# Substitutions in a minibinder against a gamma-glutamylcyclotransferase family protein

The target was a gamma-glutamylcyclotransferase family protein from Euechinoidea.

Target sequence: MAHRVFVYGTLKQGQPNHHVITGCKEGKYTLLGQGRTVSKWPLVIASPFNIPFLLDIEGEGHNIVGEVYEVNDALFADLDVLEGYPGYYDRRPISIKLEKKTEGVECADVLDCWLYIINTYKPFMRDLEKYENYDSFGSHGKPYLSRCERDEGWAQQIDCLMKVHAK

Starting minibinder sequence: DMILIYAERVFLLLDEYSSDVEEEVKETINSLMYALETDDPEEKERLLAKAKRHMENAMNILKEEAADNPQVIENVRELLEKALSLVQ

This is the structural model for those sequences.
């Protein structure tokens, strides 16, 4: 069974966690193209790790730039685990307008896709700068820091994750 | 590496909980990473057993601290099991 998922953050091509999609052992996927959410959503960068969060406030922010993937059940389940669904992120079907279809792909211009959103966000997050397109390497000065420092060994990265996230 | 991504998500979920559960998760992840590095099957099995023990400790602490939020307990368990499966 195929599921359409819209990714807008670190899972996009060229972003730090894209390998979650490409490296899922039993996962299968097809990139349908790039597009935008039909509705507006607030996309913010928060936490000490500079994580992109999409807040569950439809109508605020921007029409969000992202990518549509069709994924099999195995990859969809892995995405749910990674996003902490249910409980941490929720997921919602939303309409996506494809602006650039992958070569050779036949599909409608507007698709219903799953979107991961956070509805238990802290109030201060609503006041953060809103982005239309997430790019960890963009000019905003908030690169994704899941590995804290690229040259450090994993043991120091784990210690950094504990310190940065909590204290 | 995928284990570190899972670890990041666990620490995000644990933001409101004690340093005791975080320390057990650290020991879980450290043991898994050492198990990935070794070519010695006996050392790997020992490290996997250590990781599972620390994971059980973490889950026991979390069951007490997050008794009013069983979904967090389940989310953490799923992430740690994913991390464990990458080593086995």
């Amino acid at each position: 069974m195929a599921h359409r998922v819209f990714v807008y953050g670190t899972l996009k091509q060229g972003q730090p966690n894209h390998h979650v999609i490409t490296g899922c052992k039993e996962g299968k996927y097809t990139l349908l193209g790039q597009g935008r959410t039909v509705s507006k959503w607030p996309l913010v960068i928060a936490s000490p790790f500079n994580i992109p969060f999409l807040l569950d406030i439809e109508g605020e922010g921007h029409n969000i730039v992202g990518e549509v993937y069709e994924v099999n059940d195995a990859l969809f389940a892995d995405l749910d685990v990674l996003e902490g669904y249910p409980g941490y992120y929720d997921r919602r079907p939303i309409s996506i307008k494809l602006e650039k279809k992958t070569e050779g792909v036949e599909c409608a211009d507007v698709l219903d896709c799953w979107l991961y959103i956070i509805n238990t966000y802290k109030p201060f997050m609503r006041d953060l700068e809103k982005y239309e397109n997430y790019d960890s390497f963009g000019s905003h000065g908030k690169p994704y820091l899941s590995r804290c420092e690229r040259d450090e060994g994993w043991a120091q990265q784990i210690d950094c994750l504990m310190k940065v996230h909590a204290k | 590496d995928m284990i570190l991504i899972y670890a990041e998500r666990v620490f995000l979920l644990l933001d409101e909980y004690s340093s005791d559960v975080e320390e057990e998760v650290k020991e879980t992840i450290n043991s898994l990473m050492y198990a990935l590095e070794t070519d010695d099957p006996e050392e790997k099995e020992r490290l996997l057993a250590k990781a599972k023990r620390h994971m059980e400790n973490a889950m026991n602490i979390l069951k007490e601290e997050a008794a009013d939020n069983p979904q967090v307990i389940e989310n953490v368990r799923e992430l740690l099991e994913k991390a464990l499966s990458l080593v086995q």

All structures and outcomes below reflect a computed prediction of the interface, not a laboratory measurement.

## 1. M2L

M2L replaced a methionine in binder helix 1 that lay against target V20. The mutant's predicted engagement with the target remained about steady, and the parent sequence was kept. L2 touched target H19 as well as V20, suggesting that either hydrophobic side chain could cover this patch.

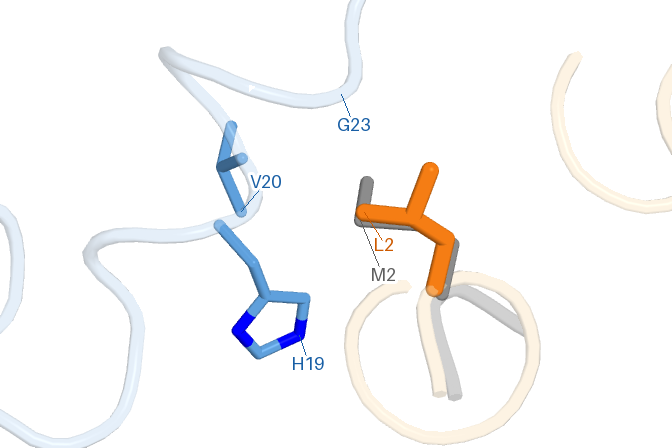
The M2L site, with the old side chain in gray, the new one in orange, and target H19, V20 and G23 in blue. Dashes in these pictures mark polar contacts in a single prediction; the text follows the consensus of the predictions, so the two can differ.

## 2. I5D

I5D put a carboxylate in helix 1 where isoleucine had contacted target H19. The predicted effect on binding was detrimental, and the substitution was dropped. The mutant could not be placed reliably on the target. Aspartate probably removed useful nonpolar surface and introduced a charge that was costly to bury.

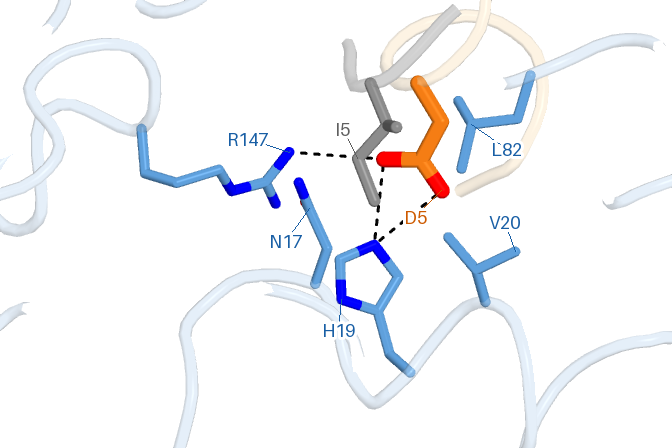
I5D with target N17, H19, V20 and L82.

## 3. E8D

E8D shortened a helix 1 glutamate that hydrogen-bonded to target Y144 and rested against F49, Y144 and L161. It left the binder's modelled hold looser than that of the parent sequence, which was retained. No dependable binding geometry emerged. Because the charge was unchanged, reach was the likely issue: a side chain shorter by one methylene may not have extended to the tyrosine.

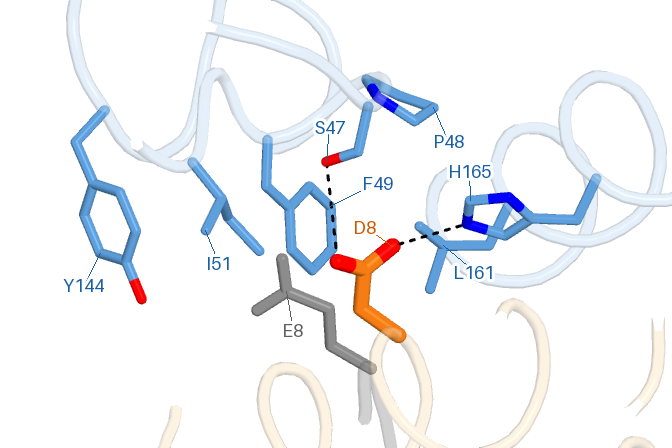
E8D among target F49, I51, Y144 and L161.

## 4. F11W

F11W enlarged a helix 1 residue that touched target L161, M162 and H165 and made a backbone hydrogen bond to H165. Predicted engagement with the target faded, and the mutant was set aside. W11 preserved those interactions, and binder L4 gained contact with target Q157, so the contacts did not explain the decline.

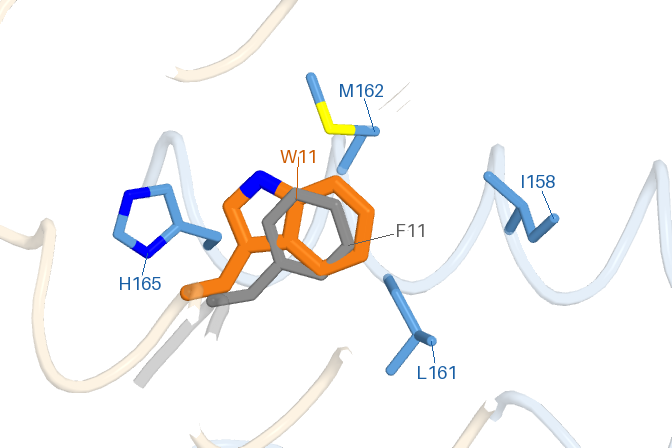
F11W beside target I158, L161, M162 and H165.

## 5. D1N/F11N/E22R

D1N/F11N/E22R changed three binder positions together. The N-terminal D1 had no consistent partner, F11 lay against target L161, M162 and H165, and E22 in helix 2 hydrogen-bonded to target H165. The computed effect on binding was favorable, and this mutant became the parent sequence.

N11 hydrogen-bonded to the backbone of target L161 and touched M162. N1 only grazed target H19, as R22 did target M162, K163 and V164. Binder V25 gained contact with target M162, while binder E8 lost target F49. The new hydrogen bond or the reduced negative charge may have helped, but no substitution could be credited individually.

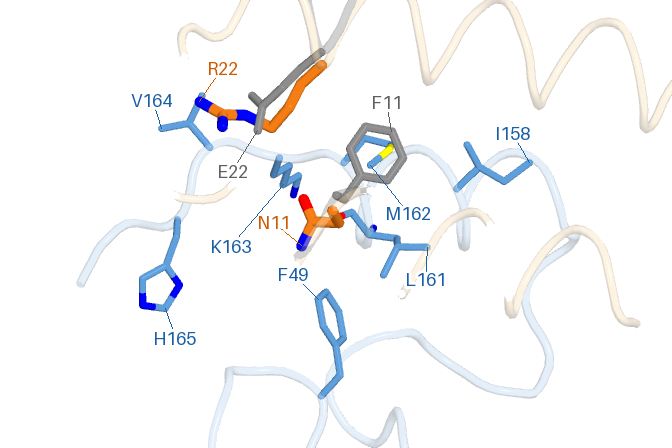
F11N and E22R with target L161, M162, K163, V164 and H165.

## 6. M33E

M33E introduced an acid in helix 2 where methionine had leaned on target W154. It left the predicted hold far looser and was not carried forward. The prediction did not settle on a bound arrangement. Methionine can mold itself to an indole ring, whereas glutamate would probably have shed water there with little compensation.

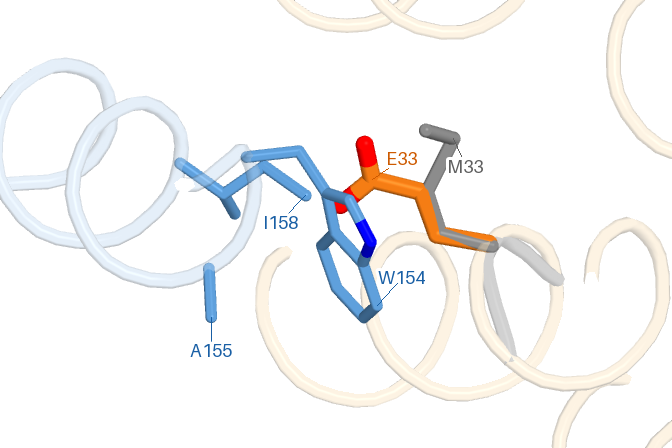
M33E overlaid on the parent's pose, with target W154, A155 and I158.

## 7. N11W

N11W replaced the binder asparagine that bonded to the backbone of target L161 and touched M162. Modelled engagement stayed essentially level, and N11 was retained. W11 contacted target L161, M162 and H165, with a backbone hydrogen bond to H165. Binder E8 and L12 gained target F49, while binder V25 lost target M162.

These changes may have offset one another. Tryptophan had trailed phenylalanine in the starting background but matched asparagine here, which cautioned against attributing the triple mutant's gain to N11 alone.

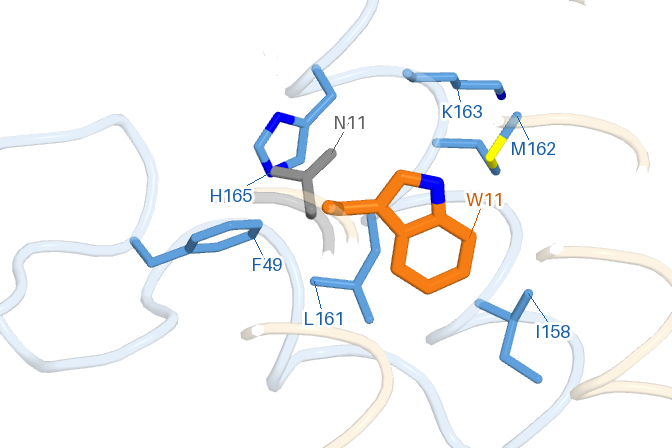
N11W near target F49, L161, M162 and H165.

## 8. E8K

E8K reversed the charge of binder E8, which in this parent touched target I51, Y144 and L161 and hydrogen-bonded to Y144. The predicted effect on binding was strongly detrimental, so the parent sequence stood. New contacts could not be assigned with confidence. Lysine has ample length, but its side chain cannot accept a hydrogen bond, suggesting that the site needed the carboxylate as well as reach.

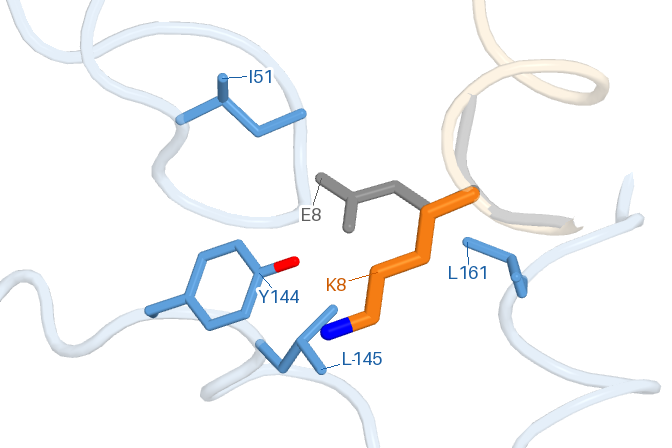
E8K superimposed on the parent's pose, with target I51, Y144, L145 and L161.

## 9. N75K

N75K altered a helix 4 asparagine that sat against target G84 and hydrogen-bonded to the backbone of G84 and P86. It left the modelled hold much looser, and N75 was kept. No trustworthy complex was obtained. A compact amide can both donate and accept hydrogen bonds along an exposed loop backbone, an arrangement that the longer, charged lysine probably could not reproduce.

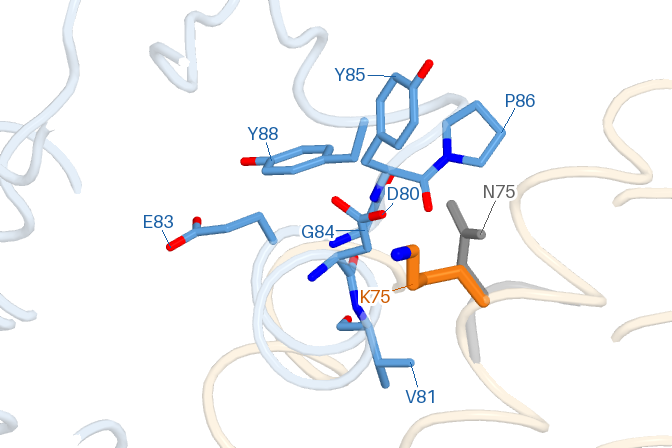
N75K placed on the parent's pose, with target E83, G84, Y85 and P86.

## 10. E8R

E8R put arginine in place of the binder glutamate that bonded to target Y144 and touched I51 and L161. Predicted engagement faded sharply, and the substitution was rejected. The binder's placement was again uncertain. Together with E8D and E8K, this suggested that position 8 required a hydrogen-bond acceptor at the distance glutamate provided.

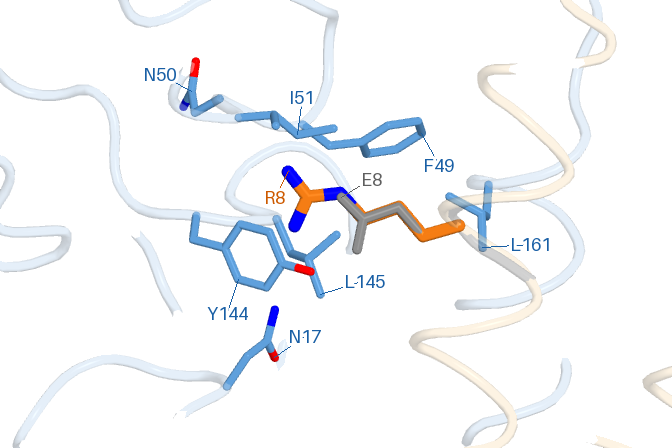
E8R overlaid on the parent's pose, with target F49, I51, Y144 and L161.

## 11. I29F

I29F placed an aromatic ring in helix 2 where isoleucine had touched target I158. The modelled effect on binding was favorable, and the substitution entered the parent sequence. F29 kept I158 as its partner. Binder L4 gained target Q157, and binder E8 lost its packing contact with target Y144. The broader ring may have filled the space against the target helix more completely.

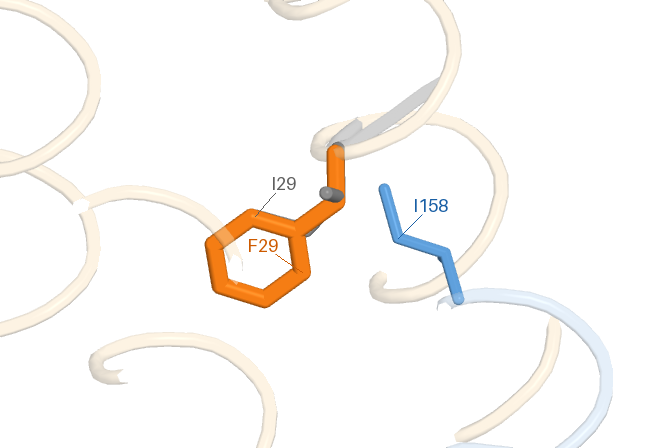
I29F next to target I158.

## 12. Q71L

Q71L removed a helix 4 amide that lay against target P86 and hydrogen-bonded to its backbone. It left the predicted hold about as it was, and the parent sequence was unchanged. L71 touched target G87 instead, and binder R22 lost contact with target H165. In this background, the nonpolar contact may have roughly compensated for the missing hydrogen bond.

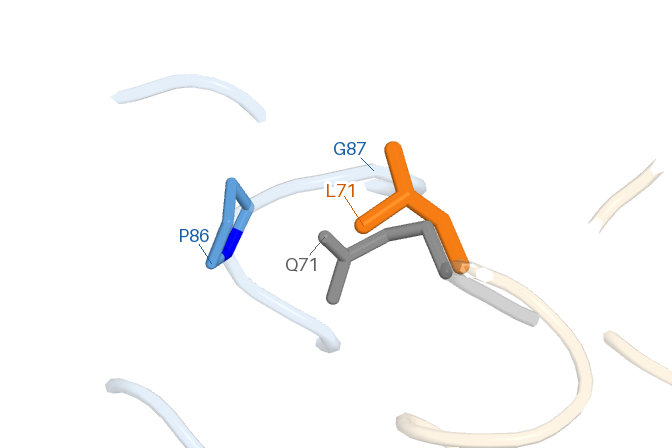
Q71L with target P86 and G87.

## 13. I5L

I5L exchanged the helix 1 isoleucine, then touching target N17 and H19, for its isomer. The mutant's predicted engagement intensified, and it became the parent sequence. L5 kept target N17 and traded H19 for L82. Binder E8 again rested against target Y144, and binder N11 against target M162.

Leucine branches farther from the backbone, which plausibly let it meet the nonpolar L82. Alongside I5D, this pointed to a hydrophobic site that was sensitive to shape.

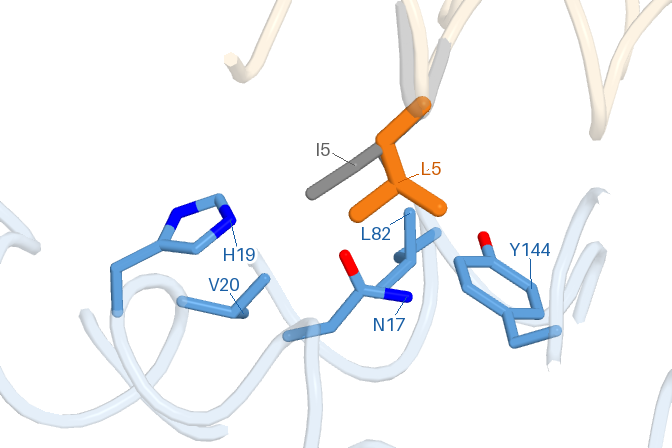
I5L among target N17, H19, L82 and Y144.

## 14. Q71L

Q71L was made again, now in the parent carrying L5, where binder Q71 still touched target P86 and bonded to its backbone. The computed effect on binding was detrimental, and glutamine stayed. L71 again shifted to target G87, but this time binder E8 lost contact with target L161. The cost of giving up the amide apparently depended on the rest of the interface, although the contacts did not establish why.

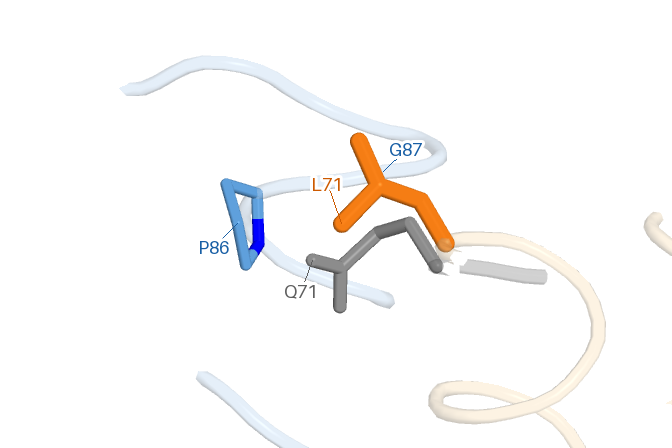
Q71L beside target residues P86 and G87.

## 15. E78K

E78K reversed the charge of a helix 4 residue that rested on target V81. It left the binder's predicted hold tighter and was adopted into the parent sequence. K78 still touched V81 and formed no salt bridge. Binder N11 lost its hydrogen bond to the target L161 backbone, and binder D15 its backbone bond to target H165.

The contacts therefore did not account for the gain. One possibility was longer-range electrostatics, since the target helix bearing V81 also carried the acidic D78 and E83.

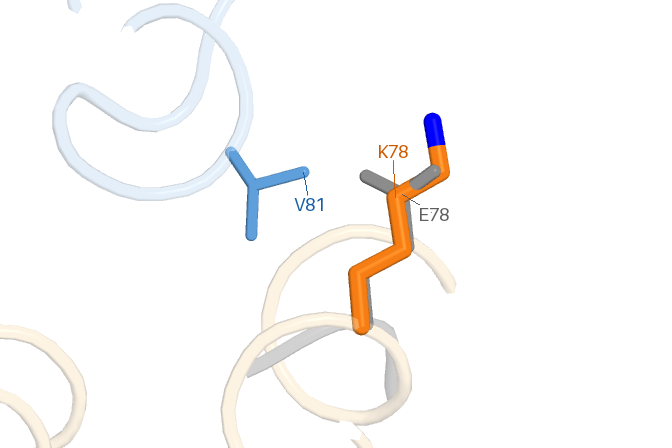
E78K against target V81.

## 16. E37Y

E37Y replaced a helix 2 glutamate that both touched and hydrogen-bonded to target W154. Modelled engagement weakened, and E37 was retained. Y37 stayed against W154 without the hydrogen bond, while binder N11 and R22 gained bonds to the backbone of target L161 and M162, respectively. A carboxylate accepting a bond from the indole NH was probably worth more here than an aromatic neighbor.

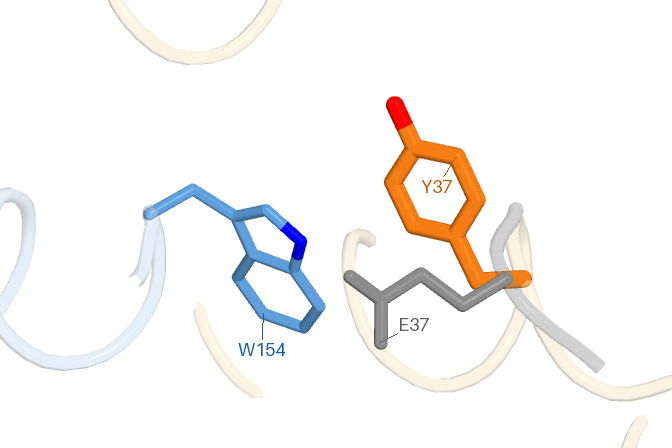
E37Y with target W154.

## Final design and interface requirements

The best design was D1N/I5L/F11N/E22R/I29F/E78K. It ranked far above the starting sequence in predicted binding, and its interface was modelled with confidence.

Final sequence: NMILLYAERVNLLLDEYSSDVREEVKETFNSLMYALETDDPEEKERLLAKAKRHMENAMNILKEEAADNPQVIENVRKLLEKALSLVQ

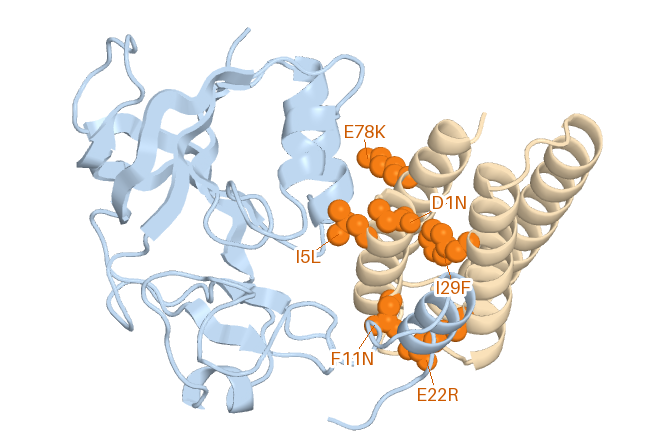
The whole final complex, with the target in pale blue, the binder in pale orange, and side chains that differ from the start as orange spheres.

In binder helix 1, the predictions favored leucine at position 5, against target N17 and L82, and glutamate at position 8, bonded to target Y144. Position 2 accepted methionine or leucine, and position 11 showed no simple preference. In helix 2, they favored phenylalanine at 29 against target I158, with methionine at 33 and a hydrogen-bonding glutamate at 37 around target W154. In helix 4, they favored amides at 75 and, less consistently, 71 for the backbone of the target G84–P86 loop, and lysine over glutamate at 78. Salt bridges from binder R9, D15, K26 and K82 to target E83, K122, D159 and D78, respectively, appeared in the final model but were not tested by substitution.

The changes most clearly to avoid, according to the predictions, were a positive charge at binder position 8, an acid at 33 and lysine at 75. Aspartate at 5 or 8 and tyrosine at 37 were also disfavored. Overall, the predictions favored well-fitted nonpolar side chains against the target's helices, together with polar groups of suitable length for target Y144, W154 and the exposed loop backbone.